Nanobody variants against the endoribonuclease YbeY

The starting design was a 122-residue nanobody modelled against endoribonuclease YbeY from Planctomycetota, with all three CDR loops resting on a patch of helices and adjoining loops. Every structure here was computed, and every statement about binding was inferred from those models rather than measured.

Target sequence: MNSESLNSDSDPSQNPSMVTVENLQNHLPVEADRVEALVRFVLKGEGEAGEISICFVDDDRITELHGEFLNDPTPTDVITFPLGDDDSRTLEGEIVVSSEAAIRQAGDHQSTPLQELHLYVIHGVLHLAGYDDLSEAEAEEMSRIQEGYLSSWIALNGPFTD

Starting nanobody: EVQLVESGGGLVQPGGSLRLSCAASGFTVSRYAMAWYRQAPGKGRELVAGIRRRGRIDYADSVKGRFTISRDNAKNTLYLQMNSLRPEDTAVYYCAAAFISSDWDEEEWDYWGQGTLVTVSS

Co-folded model of the target and the binder:
């Protein structure tokens, strides 16, 4: 096998990411183009490229997936399914986001449901990029980064609206 | 207070080398995206090299293979090793830092250094 520099012309910062959005819920509006742009914004900020699928669902569907794949049949806000291997130069994965969780959490966080919904999208992308929130310190750092991405994107592109 | 202080610029002959340093205070360099930009006379500021929070590196095409960006977390310092310098590398070099930078666009950076002049002349 020859893997010399002649075959390494794929630069993650230069390759477009493929982002697919599927909306399977009616509780919150989803602007697919803006979600795609947000995901690309986060990927570029991490120096990554990838094939990312975002699926917006209700509590019933995410509870079903949570039980089926994670052996926990309770509602959750976001589930990530990494699909790439360890050696991949691009990220591959699926992110499933609950609109109803976003509505519930917005009240607790004094944010809008749309802000919460998009924080879940960013959270999923960061998990695929290798961030973890198992320890308290990791969770705090990840939260700061998520909010940084959202506020920076909003500053450049305007707030999310319904 | 956040400060970025560049040093290491100077006059060098074509084919020579220089190492620029950017000493950071007020934040931890490993938690920020950081970059070197340069501005030649009469031109806009352009990206030379950037390093993401998690260590991913991007280079401008014109400097790939000649320049190396790195950081030393213990010294809280960003470096740019410049080899095989050319007259077209003559510019003021700026260090920049941002908590979030996606496209390496000039408006995304929170902090800028004062710049250090590099002159490549025979």
């Amino acid at each position: 096998m020859n893997s010399e520099s002649l075959n390494s012309d794929s630069d993650p910062s230069q390759n477009p990411s493929m982002v697919t959005v599927e909306n399977l819920q009616n509780h919150l509006p989803v602007e697919a183009d803006r979600v795609e742009a947000l995901v690309r914004f986060v990927l570029k900020g991490e120096g990554e490229a990838g094939e990312i699928s975002i699926c917006f669902v209700d509590d019933d569907r995410i509870t079903e997936l949570h039980g089926e794949f994670l052996n926990d049949p309770t509602p959750t806000d976001v589930i990530t399914f990494p699909l790439g291997d360890d050696d991949s130069r691009t990220l591959e994965g699926e992110i499933v986001v609950s609109s109803e969780a976003a509505i519930r959490q917005a009240g607790d966080h004094q944010s809008t449901p749309l802000q919460e919904l998009h924080l879940y999208v960013i959270h999923g992308v960061l998990h695929l990029a290798g961030y973890d929130d198992l320890s308290e310190a990791e969770a705090e750092e990840m939260s700061r980064i998520q909010e940084g991405y959202l506020s920076s994107w909003i500053a450049l592109n305007g707030p999310f609206t319904d | 207070e956040v400060q970025l202080v560049e040093s290491g610029g100077g006059l060098v002959q074509p084919g020579g080398s220089l190492r620029l340093s950017c000493a950071a205070s007020g934040f931890t360099v490993s938690r920020y995206a950081m970059a070197w930009y340069r501005q030649a006379p009469g031109k806009g500021r352009e990206l030379v090299a950037g390093i993401r929070r998690r260590g991913r590196i991007d280079y401008a095409d014109s400097v790939k293979g000649r320049f190396t960006i790195s950081r030393d977390n213990a010294k809280n310092t960003l470096y740019l090793q410049m080899n095989s310098l050319r007259p077209e590398d003559t510019a003021v070099y700026y260090c920049a830092a941002a908590f979030i930078s996606s496209d390496w666009d000039e408006e995304e950076w929170d902090y800028w250094g004062q710049g250090t002049l590099v002159t490549v002349s025979s």

Residues are numbered sequentially along each chain, not by an antibody scheme. In CDR1, R31 formed a salt bridge with target E141 but lay near the like-charged target R144. CDR2 presented four arginines. R52 lay along target G45, E46 and G47 and hydrogen-bonded to the target's K44 backbone, while R53 paired with target E46, bonded to target Y131 and touched target I145. R54 bonded to the backbone of target G130, and R56 paired with target E48.

In CDR3, F99 rested against target R144 and I145, and I100 sat among target F41, G148, Y149 and S152. S102 touched target F41 and bonded to its backbone, and D103 formed a salt bridge with target K44. Each mutant was built on and compared with the baseline, the best design up to that point.

1. R31T came out behind the starting design in the prediction. The swap removed the salt bridge to target E141 along with the possible repulsion from target R144. The mutant could not be placed reliably, so the threonine's contacts were unknown, and the baseline stayed.

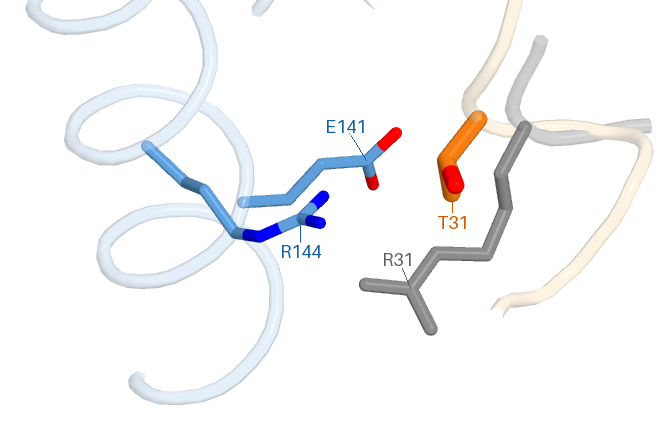
R31T beside target E141 and R144, with the old side chain in gray, the new one in orange and target residues in blue. The close-ups each come from a single predicted structure, whose polar contacts are dashed; some don't hold up in repeat predictions, and the text doesn't count them.

2. R31T combined with S102A had a negative predicted effect and was dropped. Besides the charge at binder position 31, it gave up the serine hydroxyl, the likely hydrogen-bond donor to the backbone of target F41. No dependable model emerged to show what either new side chain did.

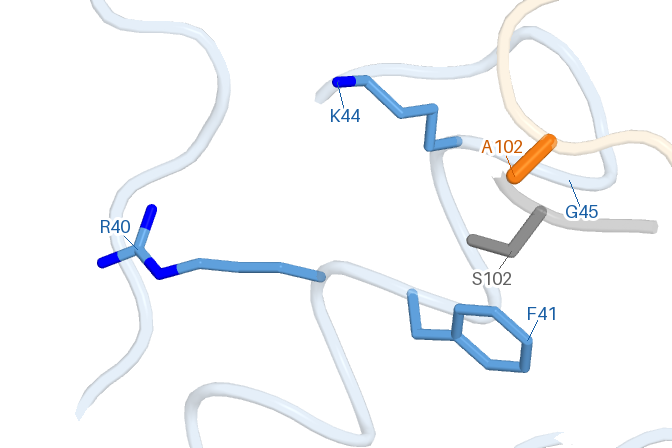
S102A beside target R40, F41, K44 and G45.

3. With R54I, F99Q and S102L, predicted affinity decreased sharply. Isoleucine could not offer arginine's side-chain hydrogen bonds near target G130, glutamine replaced the ring against target R144 and I145, and leucine added bulk near target F41. The binding mode was uncertain, and no single swap could be blamed.

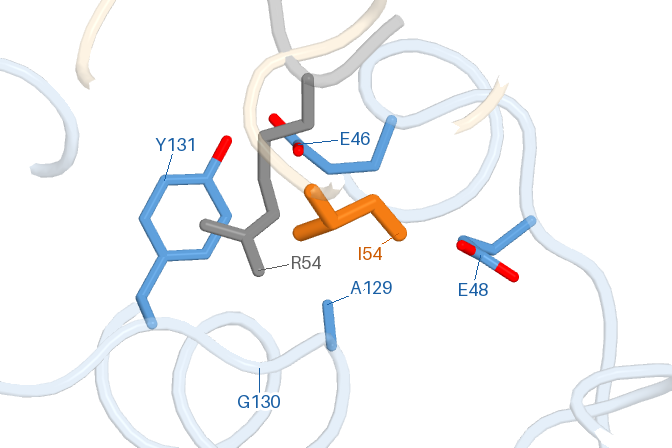
R54I near target A129, G130 and Y131.

4. I57T with S102A was predicted to improve binding, and both swaps entered the baseline. A102 lost the hydrogen bond but still lay against target F41, suggesting that a small side chain sufficed there. Binder R54 gained packing against target G130. Neither residue at binder position 57 made lasting contact with the target, so the contacts explained little of the gain.

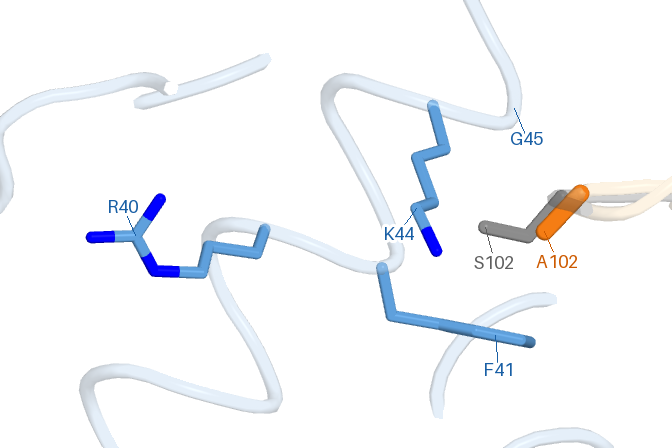
S102A with target F41, K44 and G45 nearby.

5. I100R with D103P scored far below the new baseline, with no reliable placement. One swap put a long, charged side chain at the largely nonpolar site by target F41 and Y149. The other removed the salt bridge to target K44 and introduced a proline that may have distorted CDR3. Either could have caused the drop.

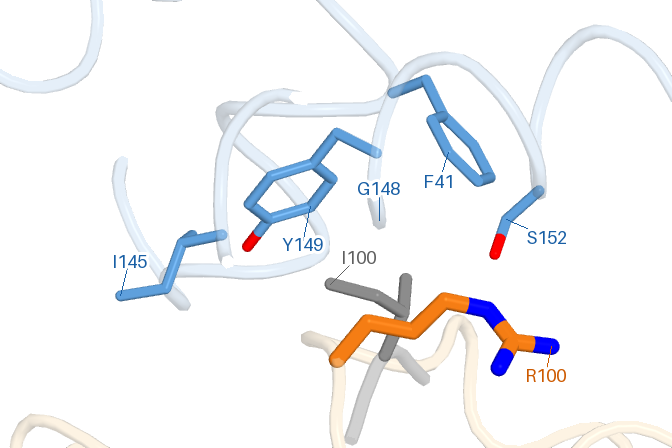
I100R laid onto the earlier design's pose, among target F41, G148, Y149 and S152.

6. F99L was predicted to impair binding and was not kept. Where phenylalanine had packed against target R144 and I145, leucine only grazed them and target G148. The nanobody shifted, gaining hydrogen bonds from R52 to the target's G45 backbone and from R53 to target Y149, while I100 lost target F41 and S152. The broad ring probably helped seat this part of CDR3.

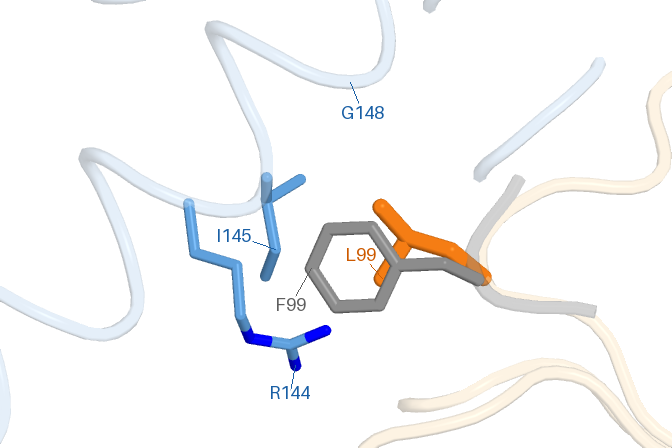
F99L beside target R144, I145 and G148.

7. R31T, now on the baseline carrying T57 and A102, came out ahead in the prediction and was kept. Threonine only brushed target E141, giving up the salt bridge but also the like charge near target R144. Binder R54 gained a bond to the backbone of target G130, while R53 lost its bond to target Y131. Relief of repulsion could not be the whole explanation, given mutants 1 and 2. This design differed from mutant 2 only by I57T, so that swap apparently mattered here, for reasons the contacts did not reveal.

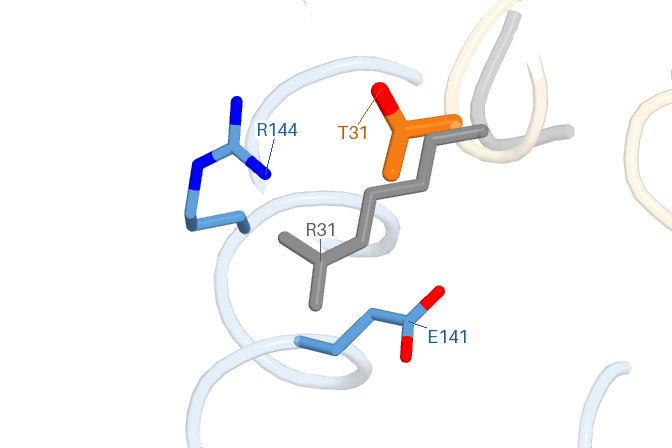
R31T facing target E141 and R144.

8. The predicted effect of Y32N, F99V and S101N was strongly negative, and the mutant found no convincing pose. Y32 had made no consistent target contact, and S101 had only skimmed target K44 and G45. Losing the F99 ring from target R144, I145 and G148 was a plausible cause, in line with mutant 6, though the other swaps might have altered loop shape.

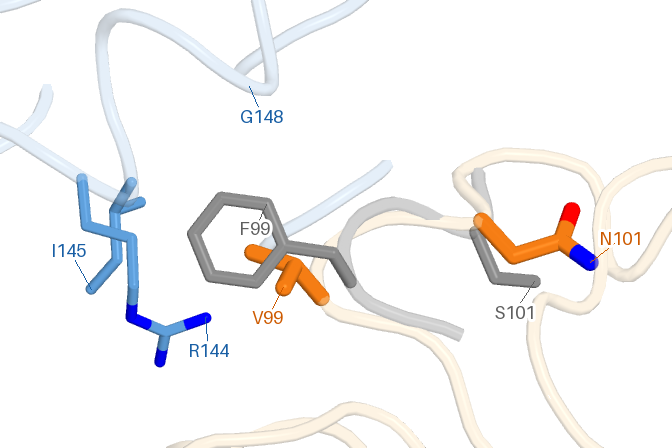
F99V and S101N, shown with target R144, I145 and G148.

9. R56Y alone scored far below the baseline. Arginine had formed a salt bridge with target E48, which a neutral tyrosine could not reproduce. The tyrosine's own contacts could not be established, but the result suggested that this charge pair was important.

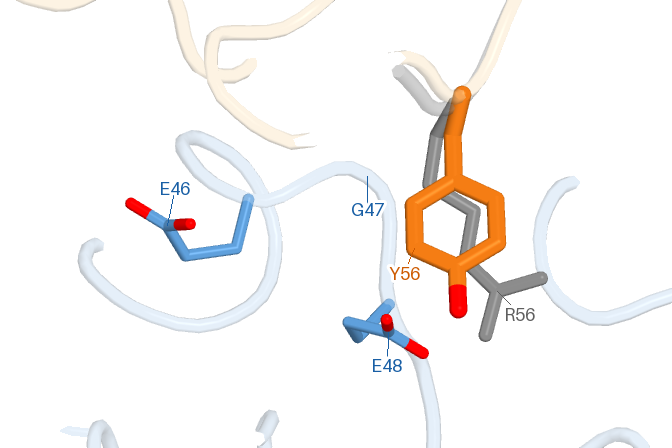
R56Y laid onto the earlier design's pose, near target E46, G47 and E48.

10. R53L caused a large decrease in predicted affinity and left the pose unresolved. Arginine had paired with target E46 while packing against target Y131 and I145. Leucine offered a nonpolar surface without the reach or the charge, which this site appeared to need.

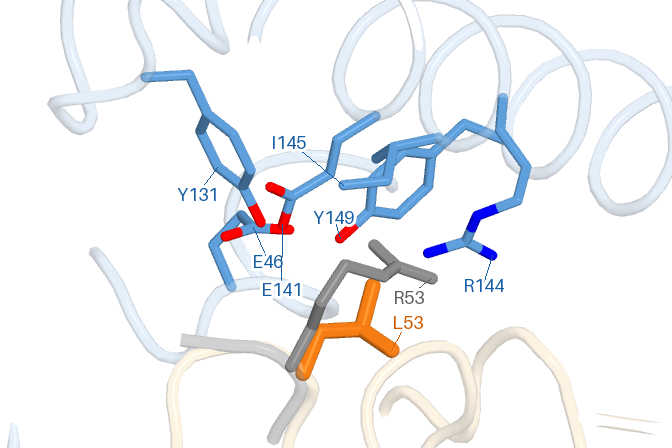
R53L among target E46, Y131 and I145.

11. R52T with A102L came out far behind in the prediction. Threonine was probably too short to cover target G45 through G47 as arginine had, and leucine may have crowded target F41 and K44, where alanine had fitted. Without a trustworthy model or separate swaps, the two effects could not be disentangled.

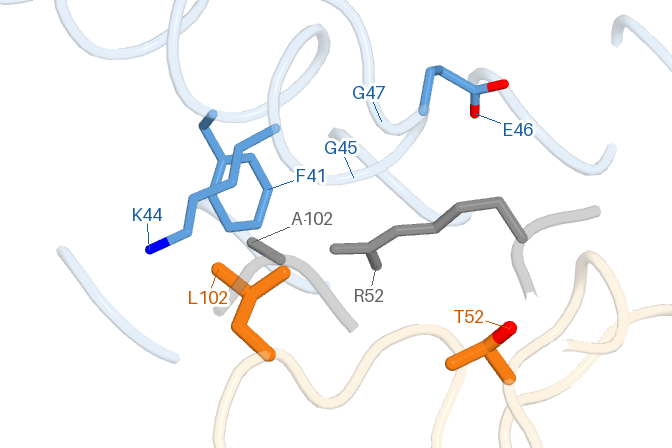
A102L and R52T along target F41, K44, G45, E46 and G47.

12. R53N, R54F and D103Q together were predicted to impair binding severely. They removed the charges that had paired with target E46 and K44, as well as the arginine bonded to the backbone of target G130. No clear binding mode remained. Mutant 10 suggested that losing R53 might have been enough.

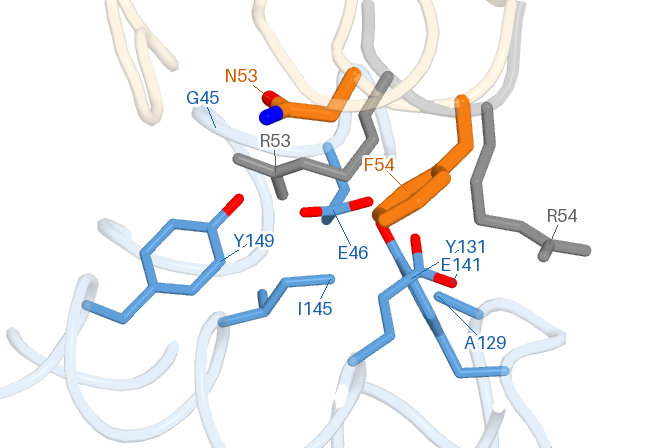
R54F and R53N laid onto the earlier design's pose, near target E46, A129, Y131 and I145.

13. With R52Y, S101Q and A102T, predicted affinity increased greatly, and all three swaps joined the baseline. Y52 gave up the bond to the backbone of target K44 but still covered target G45, E46 and G47, where the glycines leave backbone exposed that could suit a flat ring. T102 kept alanine's contacts with target F41 and K44 and added target G45, which Q101 touched only lightly. The pose shifted, and R53 regained its bond to target Y131. Closer packing was a plausible explanation, but no swap was tested alone.

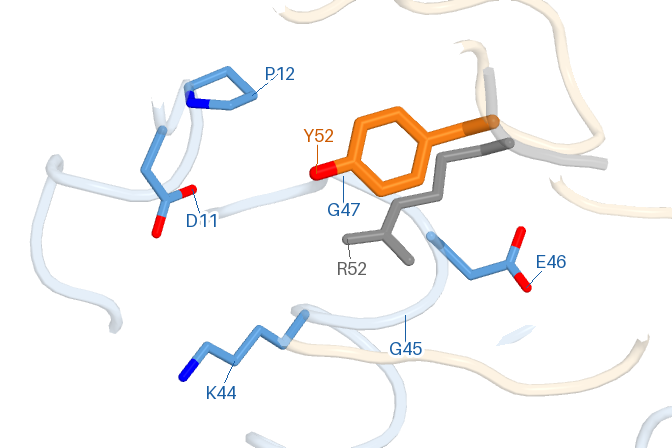
R52Y beside target K44, G45, E46 and G47.

14. D58L with T102E scored far below this baseline. D58 had only grazed target S10, whereas L58 lay against target L6. E102 kept target F41 and K44 but lost target G45. As the nanobody moved, R56 stopped packing against target E48 and gained contacts with target P12 and the target's G47 backbone. Glutamate may have been too long for its site, though the leucine could also have driven the shift.

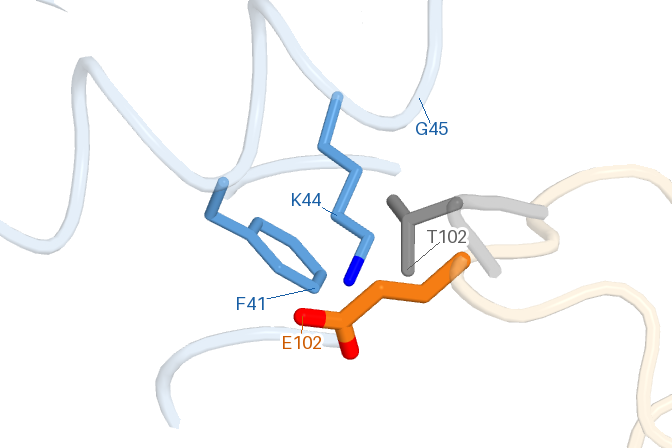
T102E beside target F41, K44 and G45.

15. R53S, T57K and F99Y had a strongly negative predicted effect, with no credible pose. Serine could not replace arginine's salt bridge to target E46, echoing mutant 10. Tyrosine added a hydroxyl to the ring by target R144 and I145, and lysine added charge at a position without regular target contact. Their separate contributions remained unknown.

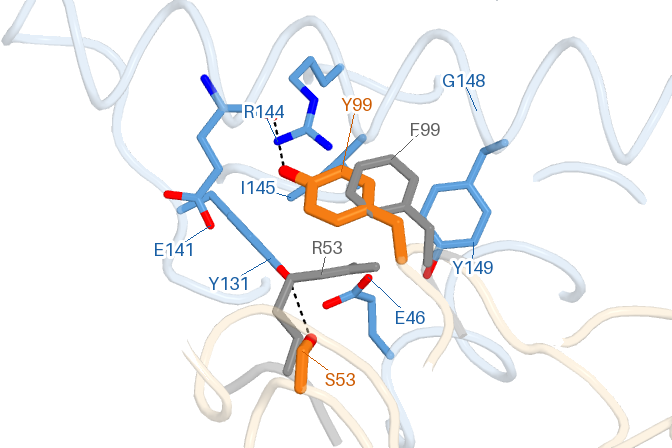
R53S and F99Y among target E46, Y131, R144 and I145.

16. Y59S with D103N came out about level in the prediction, so the baseline stood. N103 replaced the salt bridge to target K44 with a hydrogen bond, and S59 lightly touched target S5 and L6, where tyrosine had made no stable contact. In the shifted pose, binder L47 met target L6 and R56 lost packing against target E48. A neutral polar partner for target K44 seemed adequate, unless the other changes masked a cost.

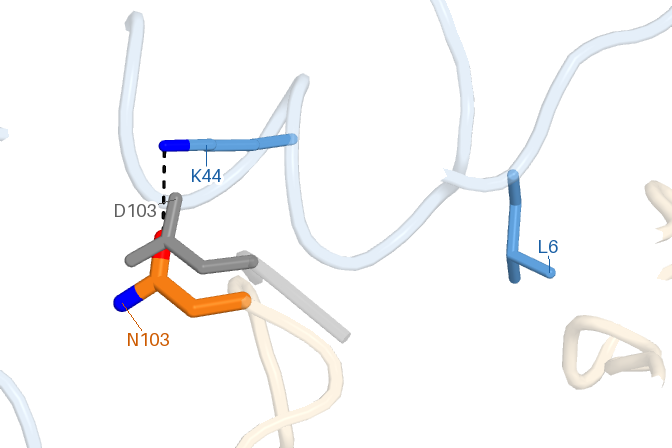
D103N shown with target L6 and K44.

The best design overall was mutant 13, which differed from the start by R31T, R52Y, I57T, S101Q and S102T. It came out far ahead of the starting nanobody in the prediction, and its interface was modelled with confidence.

Final nanobody: EVQLVESGGGLVQPGGSLRLSCAASGFTVSTYAMAWYRQAPGKGRELVAGIYRRGRTDYADSVKGRFTISRDNAKNTLYLQMNSLRPEDTAVYYCAAAFIQTDWDEEEWDYWGQGTLVTVSS

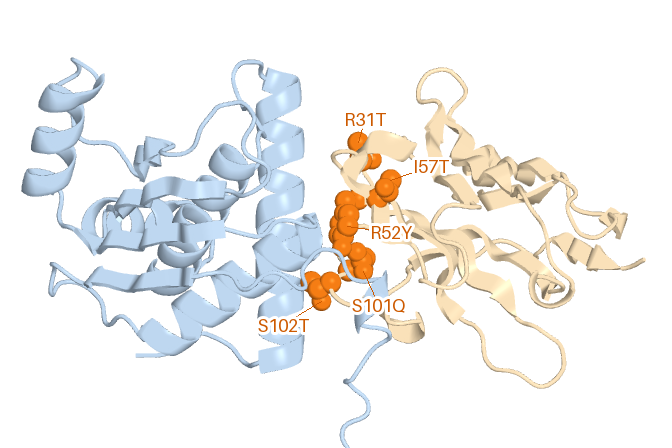
The whole final complex, with the target in pale blue, the binder in pale orange and side chains that differ from the start as orange spheres.

The predictions favored a binder that meets the target's acidic residues with CDR2 arginines. The clearest cases were R53 against target E46 and R56 against target E48, since a single swap at either was very costly. R54 bonded to the backbone of target A129 and G130, though it was never changed alone. In CDR3, the models favored nonpolar packing, with phenylalanine preferred to leucine at 99 against target R144 and I145, and I100 seated by target F41 and Y149.

Combined swaps gave less direct support for an aromatic ring at binder position 52 over target G45 to G47, a compact residue such as threonine at 102, and an acidic or neutral polar partner for target K44 at 103. Threonine at binder position 31 was favored only once T57 and A102 were both present. The predictions argued against removing the charge at 53 or 56 and against shrinking F99. More tentatively, they disfavored arginine at 100, proline at 103, and leucine or glutamate at 102.